Designing a minibinder for a hemerythrin-like protein

The target is a hemerythrin-like domain-containing protein from Pseudomonadota.

Target sequence: MTLLEWKDEYLLGMNELDFEHRDLFDCVNEIYEQCSHKADFETVAVCLGRLHARLAAHFALEENTMREMKNPHYAGHKAEHDRFLDEVTGIVADFKEDFTYEDVDNFAHLVQAWIVGHITTYDRQLVEHGH

Starting binder sequence: MSFAEELKEMMKNMSTEEKIEFYADIMAKLWILAFKADNNEEAAKELEELFDFLEKLFKDSEDEYDKAYLKLIKRVRKKYEKKKKKNQ

In silico complex, binder last:
């Protein structure tokens, strides 16, 4: 089952960020797919690890970009990243070998909603201040 | 040459995408061990050794992705240590 469709309205016009946003969507959709196929615990854990690592890498790119252009919203943007990474890490840490697919599905929805909200607010600010 | 030094040499030749996939593989292993650690002393020991190894491996890297990944590893370790204390 694919829950999130990529939409052109999510494009910021910055190739690296747009590609990474698409990659994050693909990671979330992979979690949905593995849940729909009743994949075993290890397969689900791999998907979670991939999403977790790609989130950290994506945030590093955005933060470094903002530092280099001296974007005035850097501190707030980084704080939002840090809050979300803490939240994601905490949720995944609460999973156990006897996880439910509903819990994993709910997590994927949370990440998906956050990504869309982040793109349309904080990342849009980044593009509007870039010179 | 130690295993950590061999791994550092291998990573010098990785593309950014290859490194991110490597991080993803390691993160998956960390989570599998963490999920098992509550009821498995060997997994808990293995996890602690992996945390120590990864923090040492990335400690002095100037690569921005390595730095971000190190911070992520520390976040995971902090959550694990908090959970472990709660269970003690």
């Amino acid at each position: 089952m694919t829950l999130l469709e990529w939409k052109d309205e999510y494009l910021l016009g910055m190739n690296e960020l747009d590609f990474e946003h698409r990659d994050l969507f693909d990671c979330v959709n992979e979690i949905y797919e593995q849940c729909s196929h009743k994949a075993d615990f290890e397969t689900v854990a791999v998907c979670l690890g991939r999403l977790h690592a790609r989130l950290a890498a994506h945030f590093a790119l955005e933060e470094n970009t903002m530092r280099e252009m001296k974007n005035p919203h850097y501190a707030g943007h980084k704080a939002e990243h840090d809050r979300f990474l803490d939240e994601v890490t905490g949720i995944v840490a609460d999973f156990k070998e006897d996880f439910t697919y509903e819990d994993v599905d709910n997590f994927a929805h949370l990440v998906q909603a956050w990504i869309v909200g982040h793109i349309t607010t904080y990342d849009r600010q980044l593009v509007e201040h870039g010179h | 040459m130690s295993f950590a030094e061999e791994l550092k040499e291998m990573m010098k030749n990785m593309s950014t995408e290859e490194k991110i996939e490597f991080y993803a593989d390691i993160m998956a292993k960390l989570w599998i061990l963490a999920f098992k650690a509550d009821n498995n002393e060997e997994a808990a020991k293995e996890l602690e050794e992996l945390f120590d190894f990864l923090e040492k491996l990335f400690k002095d890297s100037e690569d921005e992705y390595d730095k971000a990944y190190l911070k992520l590893i520390k976040r995971v370790r902090k959550k694990y240590e908090k959970k472990k204390k709660k269970n003690q």

All structures here are computed, and every effect on binding is a judgment drawn from a modelled interface, not a measurement.

1. What does Met27→Glu/Arg75→Lys, in binder helices 2 and 4, do? Result: The mutant ranks worse than the starting design, which stays the working design. Glu27 adds a hydrogen bond to target His52, but binder Trp31 loses His52 and Thr89. Lys75 keeps the salt bridge to target Asp86 while giving up Asp82 and Leu85. Disturbing Trp31 may be the larger cost.

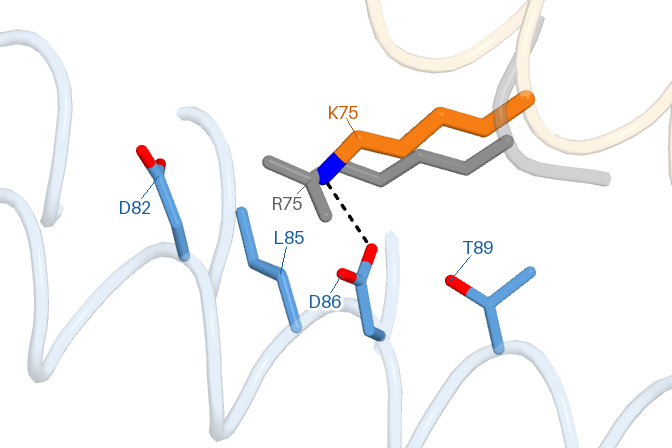
Arg75→Lys, with the old side chain in gray, the new in orange, and target Asp82, Leu85, Asp86 and Thr89 in blue. Each close-up shows one of several predicted models, with close polar atoms joined by dashes; some don't hold up in repeat predictions, and the text doesn't count them.

2. How does Glu21→Lys/Lys79→Arg, on the same helices, fare? Result: The predicted effect is negative, and the pair is dropped. Glu21's salt bridges to target Arg50 and Arg54 vanish, and those arginines probably repel a lysine. Arg79 keeps target Thr89 and Gly90 and adds a hydrogen bond to Asp86's backbone, without rescuing the mutant.

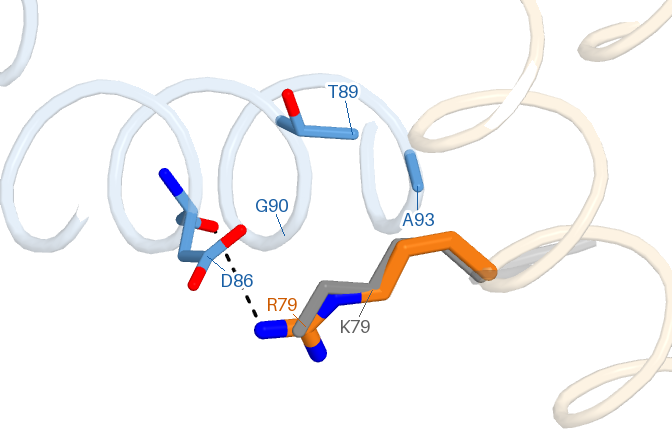
Lys79→Arg beside target Asp86, Thr89, Gly90 and Ala93.

3. What follows from Ala24→Ser/Ala34→Val in helix 2? Result: The mutant ranks better and becomes the working design. Ser24 rests against target Arg50 as alanine did, and position 34 still has no lasting contact. Binder Met27 and Tyr65 newly reach target Ala53 and Ala60, suggesting a subtly closer fit that cannot be assigned to either replacement.

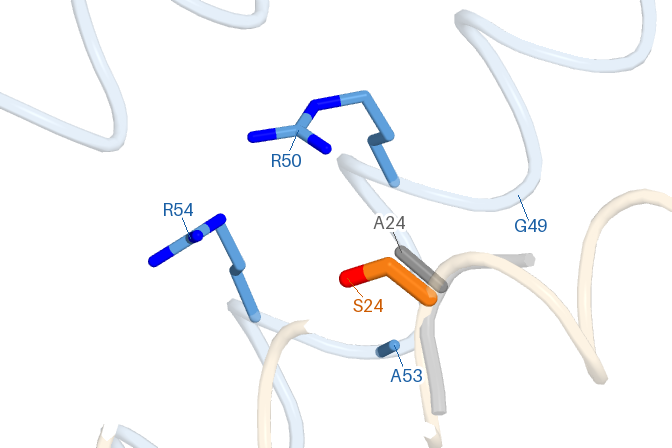
Ala24→Ser near target Gly49, Arg50, Ala53 and Arg54.

4. What about Ile32→Leu in helix 2 with Lys79→Asn in helix 4? Result: The ranking is about level, so neither is kept. Leu32 retains target Glu42 and Ala45 but loses Phe41, while the shorter Asn79 retains Thr89 but loses Gly90. New polar links from binder Ser24 and Asp25 to target Arg54 and Arg50 may compensate.

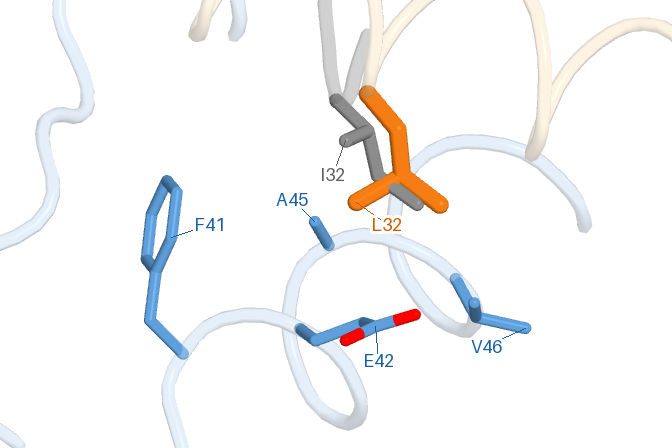
Ile32→Leu beside target Phe41, Glu42, Ala45 and Val46.

5. How does Glu17→Ser/Leu72→Ile, in helices 2 and 4, compare? Result: It is predicted to impair binding and is set aside. Ser17 cannot replace glutamate's salt bridge to target Arg54. Ile72 keeps target His52 and Ala56 and picks up Leu85, which binder Arg75 loses. Either the missing charge or isoleucine's branched shape could be responsible.

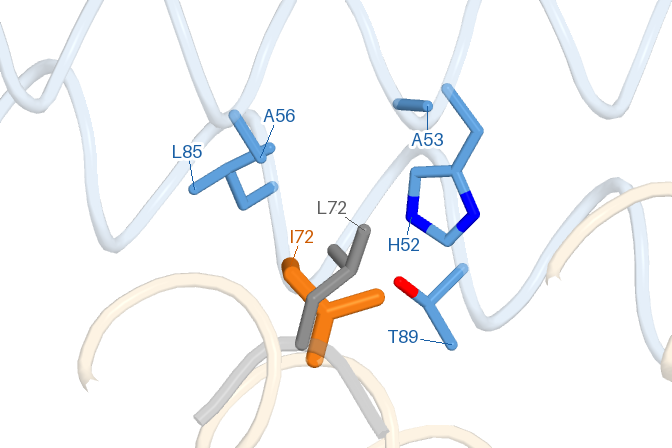
Leu72→Ile among target His52, Ala53, Ala56, Leu85 and Thr89.

6. What happens with Asn39→Tyr in a loop and Leu72→Lys in helix 4? Result: The mutant ranks far worse and is discarded. No reliable binding arrangement emerges, so its contacts cannot be read. Asn39 had no lasting target contact, whereas Leu72 lay against target His52 and Ala56. Burying a charge there is a plausible cause, though the tyrosine may contribute.

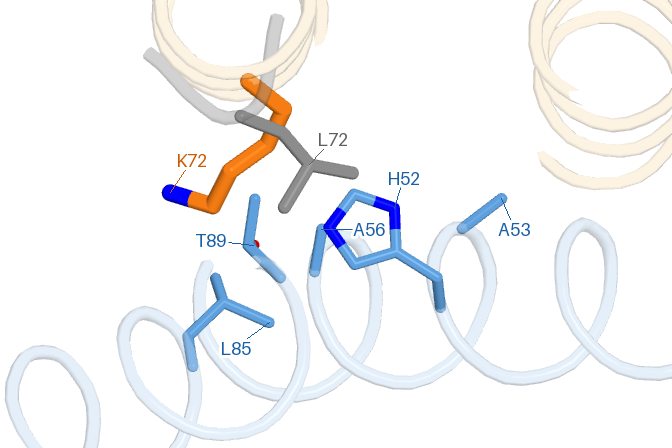
Leu72→Lys with target His52, Ala53, Ala56, Leu85 and Thr89.

7. What does Glu64→Pro/Tyr65→Phe do in helix 4? Result: The predicted effect is neutral, and the working design stands. Pro64 trades a salt bridge with target Arg67 for contact with Asn64. Phe65 covers target Ala57 and Ala60 as tyrosine did, so the hydroxyl seems dispensable.

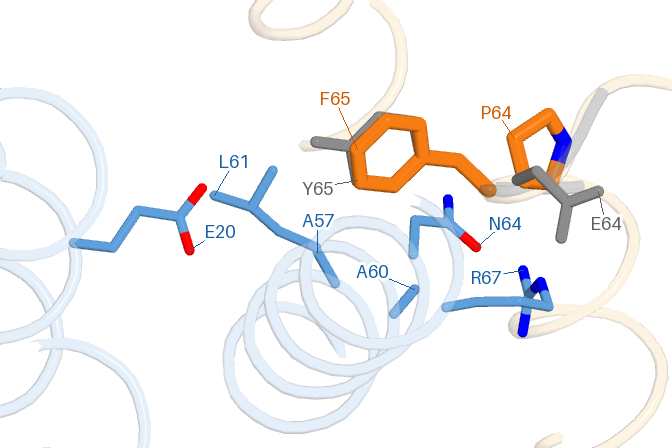
Glu64→Pro/Tyr65→Phe near target Glu20, Ala57, Ala60, Leu61, Asn64 and Arg67.

8. And Glu64→Phe/Tyr65→Arg at those positions? Result: This pair is computed to be favorable and joins the working design. Phe64 gives up target Arg67 and lies across Ala60, Leu61 and Asn64. Arg65 leaves the target alanines to form salt bridges with Glu16 and Glu20. Nonpolar cover and complementary charge may both help.

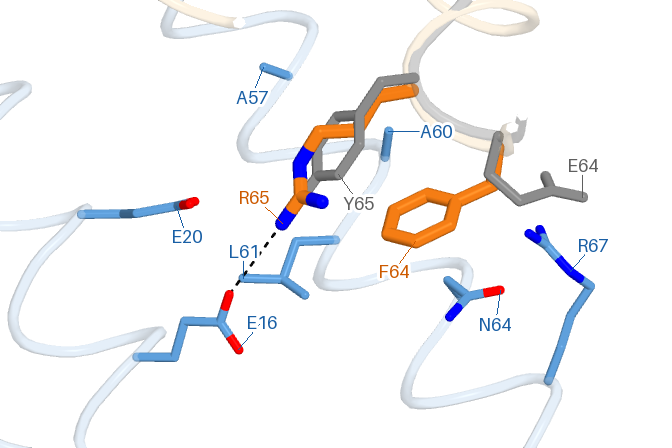
Glu64→Phe/Tyr65→Arg with target Glu16, Glu20, Ala57, Ala60, Leu61, Asn64 and Arg67.

9. Where does Glu21→Gln in helix 2, with Asp38→Gly in a loop, lead? Result: The ranking hardly moves, and neither is adopted. Gln21 replaces the salt bridges to target Arg50 and Arg54 with a hydrogen bond to Arg54, and Gly38 loses only a glancing contact with target Lys96. Position 21 apparently tolerates a neutral polar group.

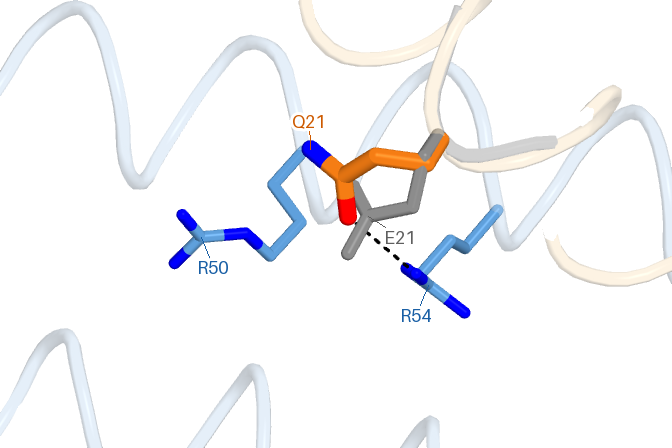
Glu21→Gln facing target Arg50 and Arg54.

10. How does Ala28→Ser/Tyr69→Glu, in helices 2 and 4, perform? Result: By the model, the mutant is more likely to bind, and both replacements carry forward. Ser28 keeps alanine's contact with target Val46 and adds a hydrogen bond to its backbone, while Glu69 loses tyrosine's faint contact with target Ala53. The new bond may help, although binder Met27, Ile32 and Arg65 lose target His52, Ala45 and Glu20, respectively.

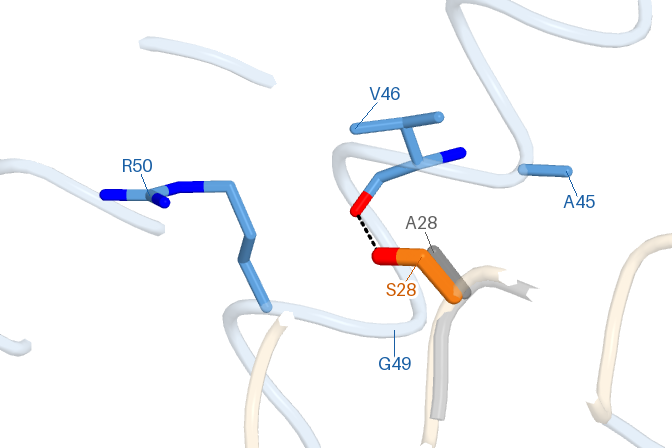
Ala28→Ser beside target Ala45, Val46, Gly49 and Arg50.

11. What comes of combining Glu21→Gln with Arg75→Asn? Result: Predicted binding is essentially unchanged, so the working design remains. Gln21 again hydrogen-bonds to target Arg54. Asn75 touches target Thr89 but abandons Asp82, Leu85 and Asp86. Binder Lys71 now pairs with Asp82, perhaps covering for the arginine.

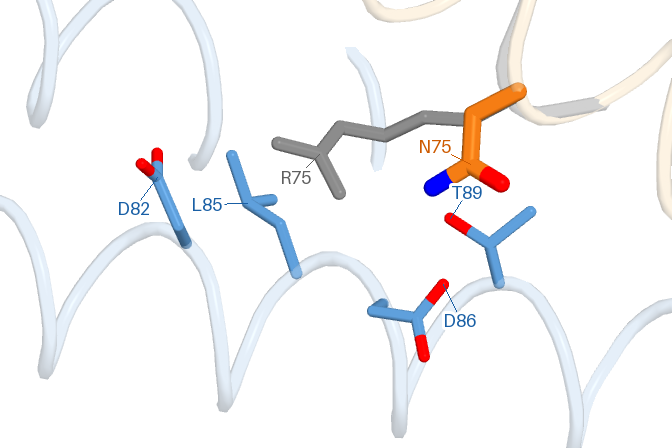
Arg75→Asn near target Asp82, Leu85, Asp86 and Thr89.

12. What does Ala68→Phe/Lys83→Ile do along helix 4? Result: It ranks about the same and is not retained. Where alanine only grazed the target, Phe68 meets Ala56, Phe59, Ala60, Glu63 and Leu85. However, Ile83 loses lysine's hydrogen bonds to the target backbone at Ala93 and Phe95, and binder Lys36 loses its salt bridge to target Glu42. Gains and losses may cancel.

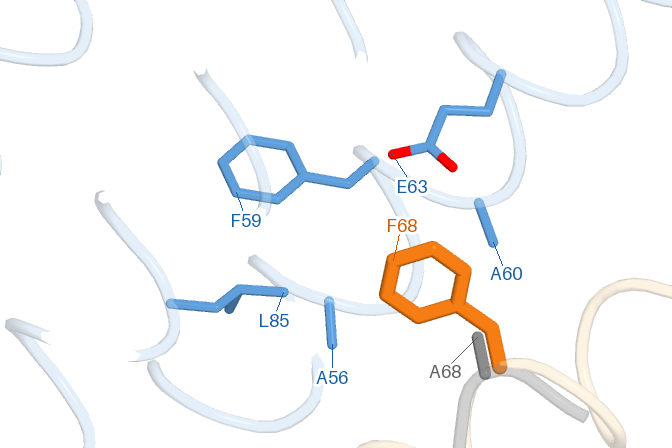
Ala68→Phe among target Ala56, Phe59, Ala60, Glu63 and Leu85.

13. How about Tyr23→Arg in helix 2 with Phe64→Asn in helix 4? Result: No clear effect is computed, and both are left out. Arg23, like tyrosine, only skims target Ala53 and Ala57. Binder Asn64 exchanges the ring's packing for a hydrogen bond to the target's Asn64, while binder Arg65 regains target Glu20 and reaches Ala57. The ring therefore seems replaceable.

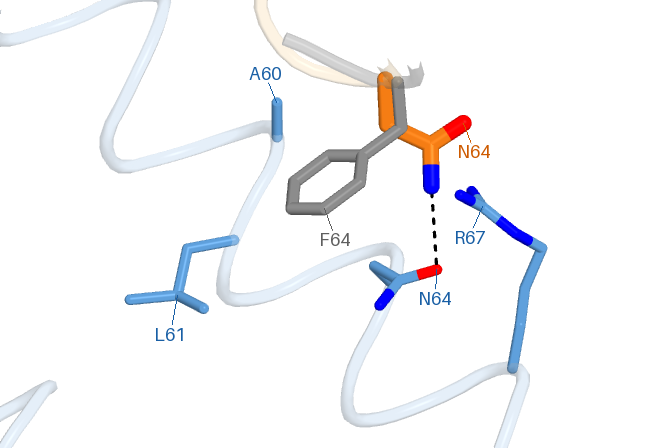
Phe64→Asn beside target Ala60, Leu61, Asn64 and Arg67.

14. What is the effect of Leu72→Ala/Arg75→Glu in helix 4? Result: The mutant ranks level with the working design, which is kept. Ala72 hardly reaches target His52 and Ala56, and Glu75 swaps salt bridges for a like charge near target Asp86. Binder Met27, Arg65 and Glu69 gain target His52, Glu20 and Ala53, respectively, but the contacts do not fully explain this tolerance.

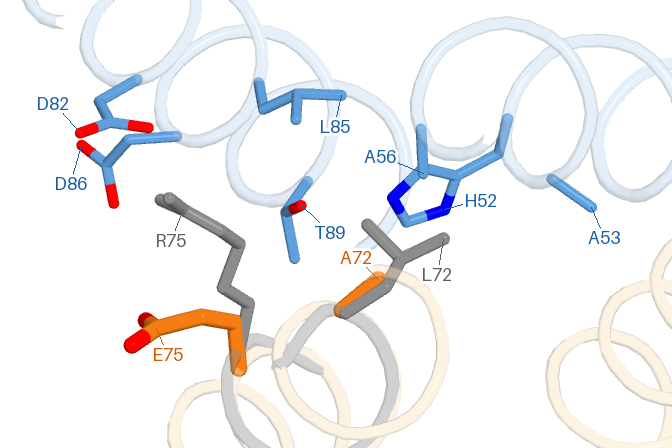
Leu72→Ala/Arg75→Glu with target His52, Ala53, Ala56, Asp82, Leu85, Asp86 and Thr89.

15. How does Arg75→Met/Lys83→Gln, also in helix 4, turn out? Result: The predicted effect is negligible, and the pair is passed over. Met75 replaces salt bridges with packing against target Leu85, Asp86 and Thr89, while binder Lys71 again takes up Asp82. Gln83 trades backbone hydrogen bonds for one to target Asp94 and leans on Ala93. These alternatives appear comparable overall.

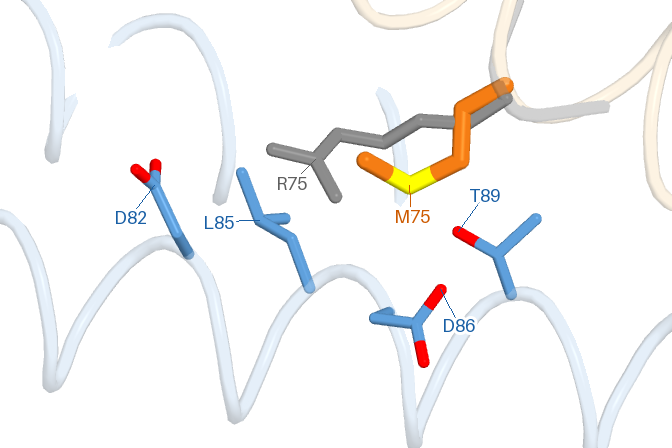
Arg75→Met near target Asp82, Leu85, Asp86 and Thr89.

16. What does Phe35→Leu in helix 2, with Asp38→Ser in the loop, do? Result: The ranking holds steady, and neither is taken up. The smaller Leu35 keeps target Phe41 and Phe95 but loses Ala45, Leu48 and Val92, and Ser38 no longer brushes target Lys96. Contact with the phenylalanines may be enough.

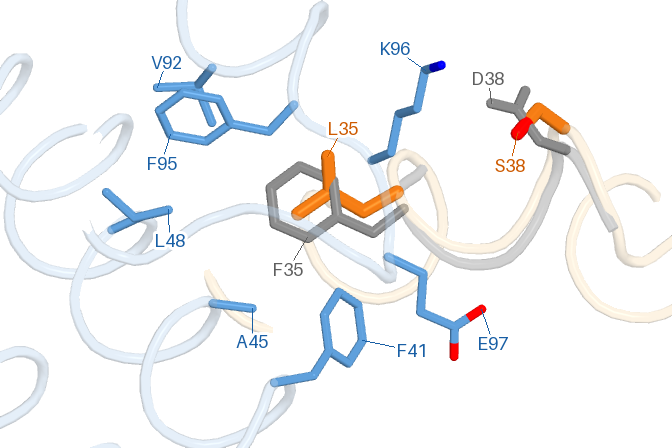
Phe35→Leu/Asp38→Ser with target Phe41, Ala45, Leu48, Val92, Phe95, Lys96 and Glu97.

The best design overall is mutant 10, carrying Ala24→Ser/Ala28→Ser/Ala34→Val/Glu64→Phe/Tyr65→Arg/Tyr69→Glu. It ranks far better than the start, and its interface is predicted with confidence.

Final binder sequence: MSFAEELKEMMKNMSTEEKIEFYSDIMSKLWILVFKADNNEEAAKELEELFDFLEKLFKDSEDFRDKAELKLIKRVRKKYEKKKKKNQ

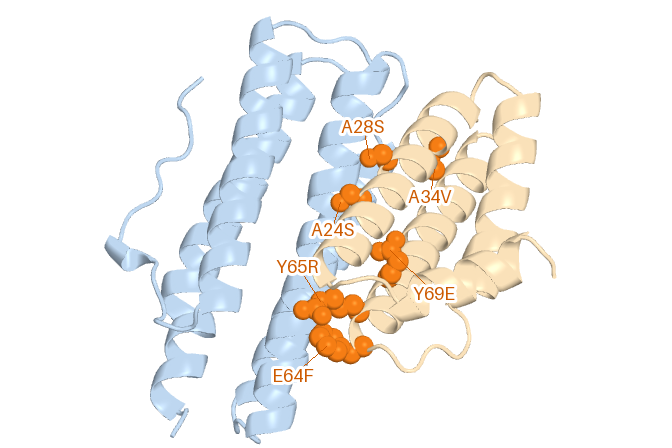
The final complex, with the target in pale blue, the binder in pale orange and side chains that differ from the start as orange spheres.

What does this target want from a binder? The predictions favor a nonpolar center on helix 2: Met27 against target Gly49 and Ala53, Trp31 (never itself replaced) against His52, Thr89, Val92 and Ala93, and phenylalanine or leucine at 35 against Phe41 and Phe95. Small serines suit binder positions 24 and 28, bonding to target Arg54 and the Val46 backbone. Glutamate or glutamine fits position 21, facing the target's arginines.

On helix 4, the predictions favor Arg65 toward target Glu16, alongside phenylalanine or asparagine at 64, and accept leucine or alanine at 72. Binder Arg75 and Lys83 make convincing polar contacts, yet both can be exchanged with little computed cost.

The replacements to avoid are those in the lower-ranking mutants, above all lysine at 72, and also lysine at 21, glutamate at 27 and loss of Glu17. Since every mutant changes two residues, each of these preferences remains an inference.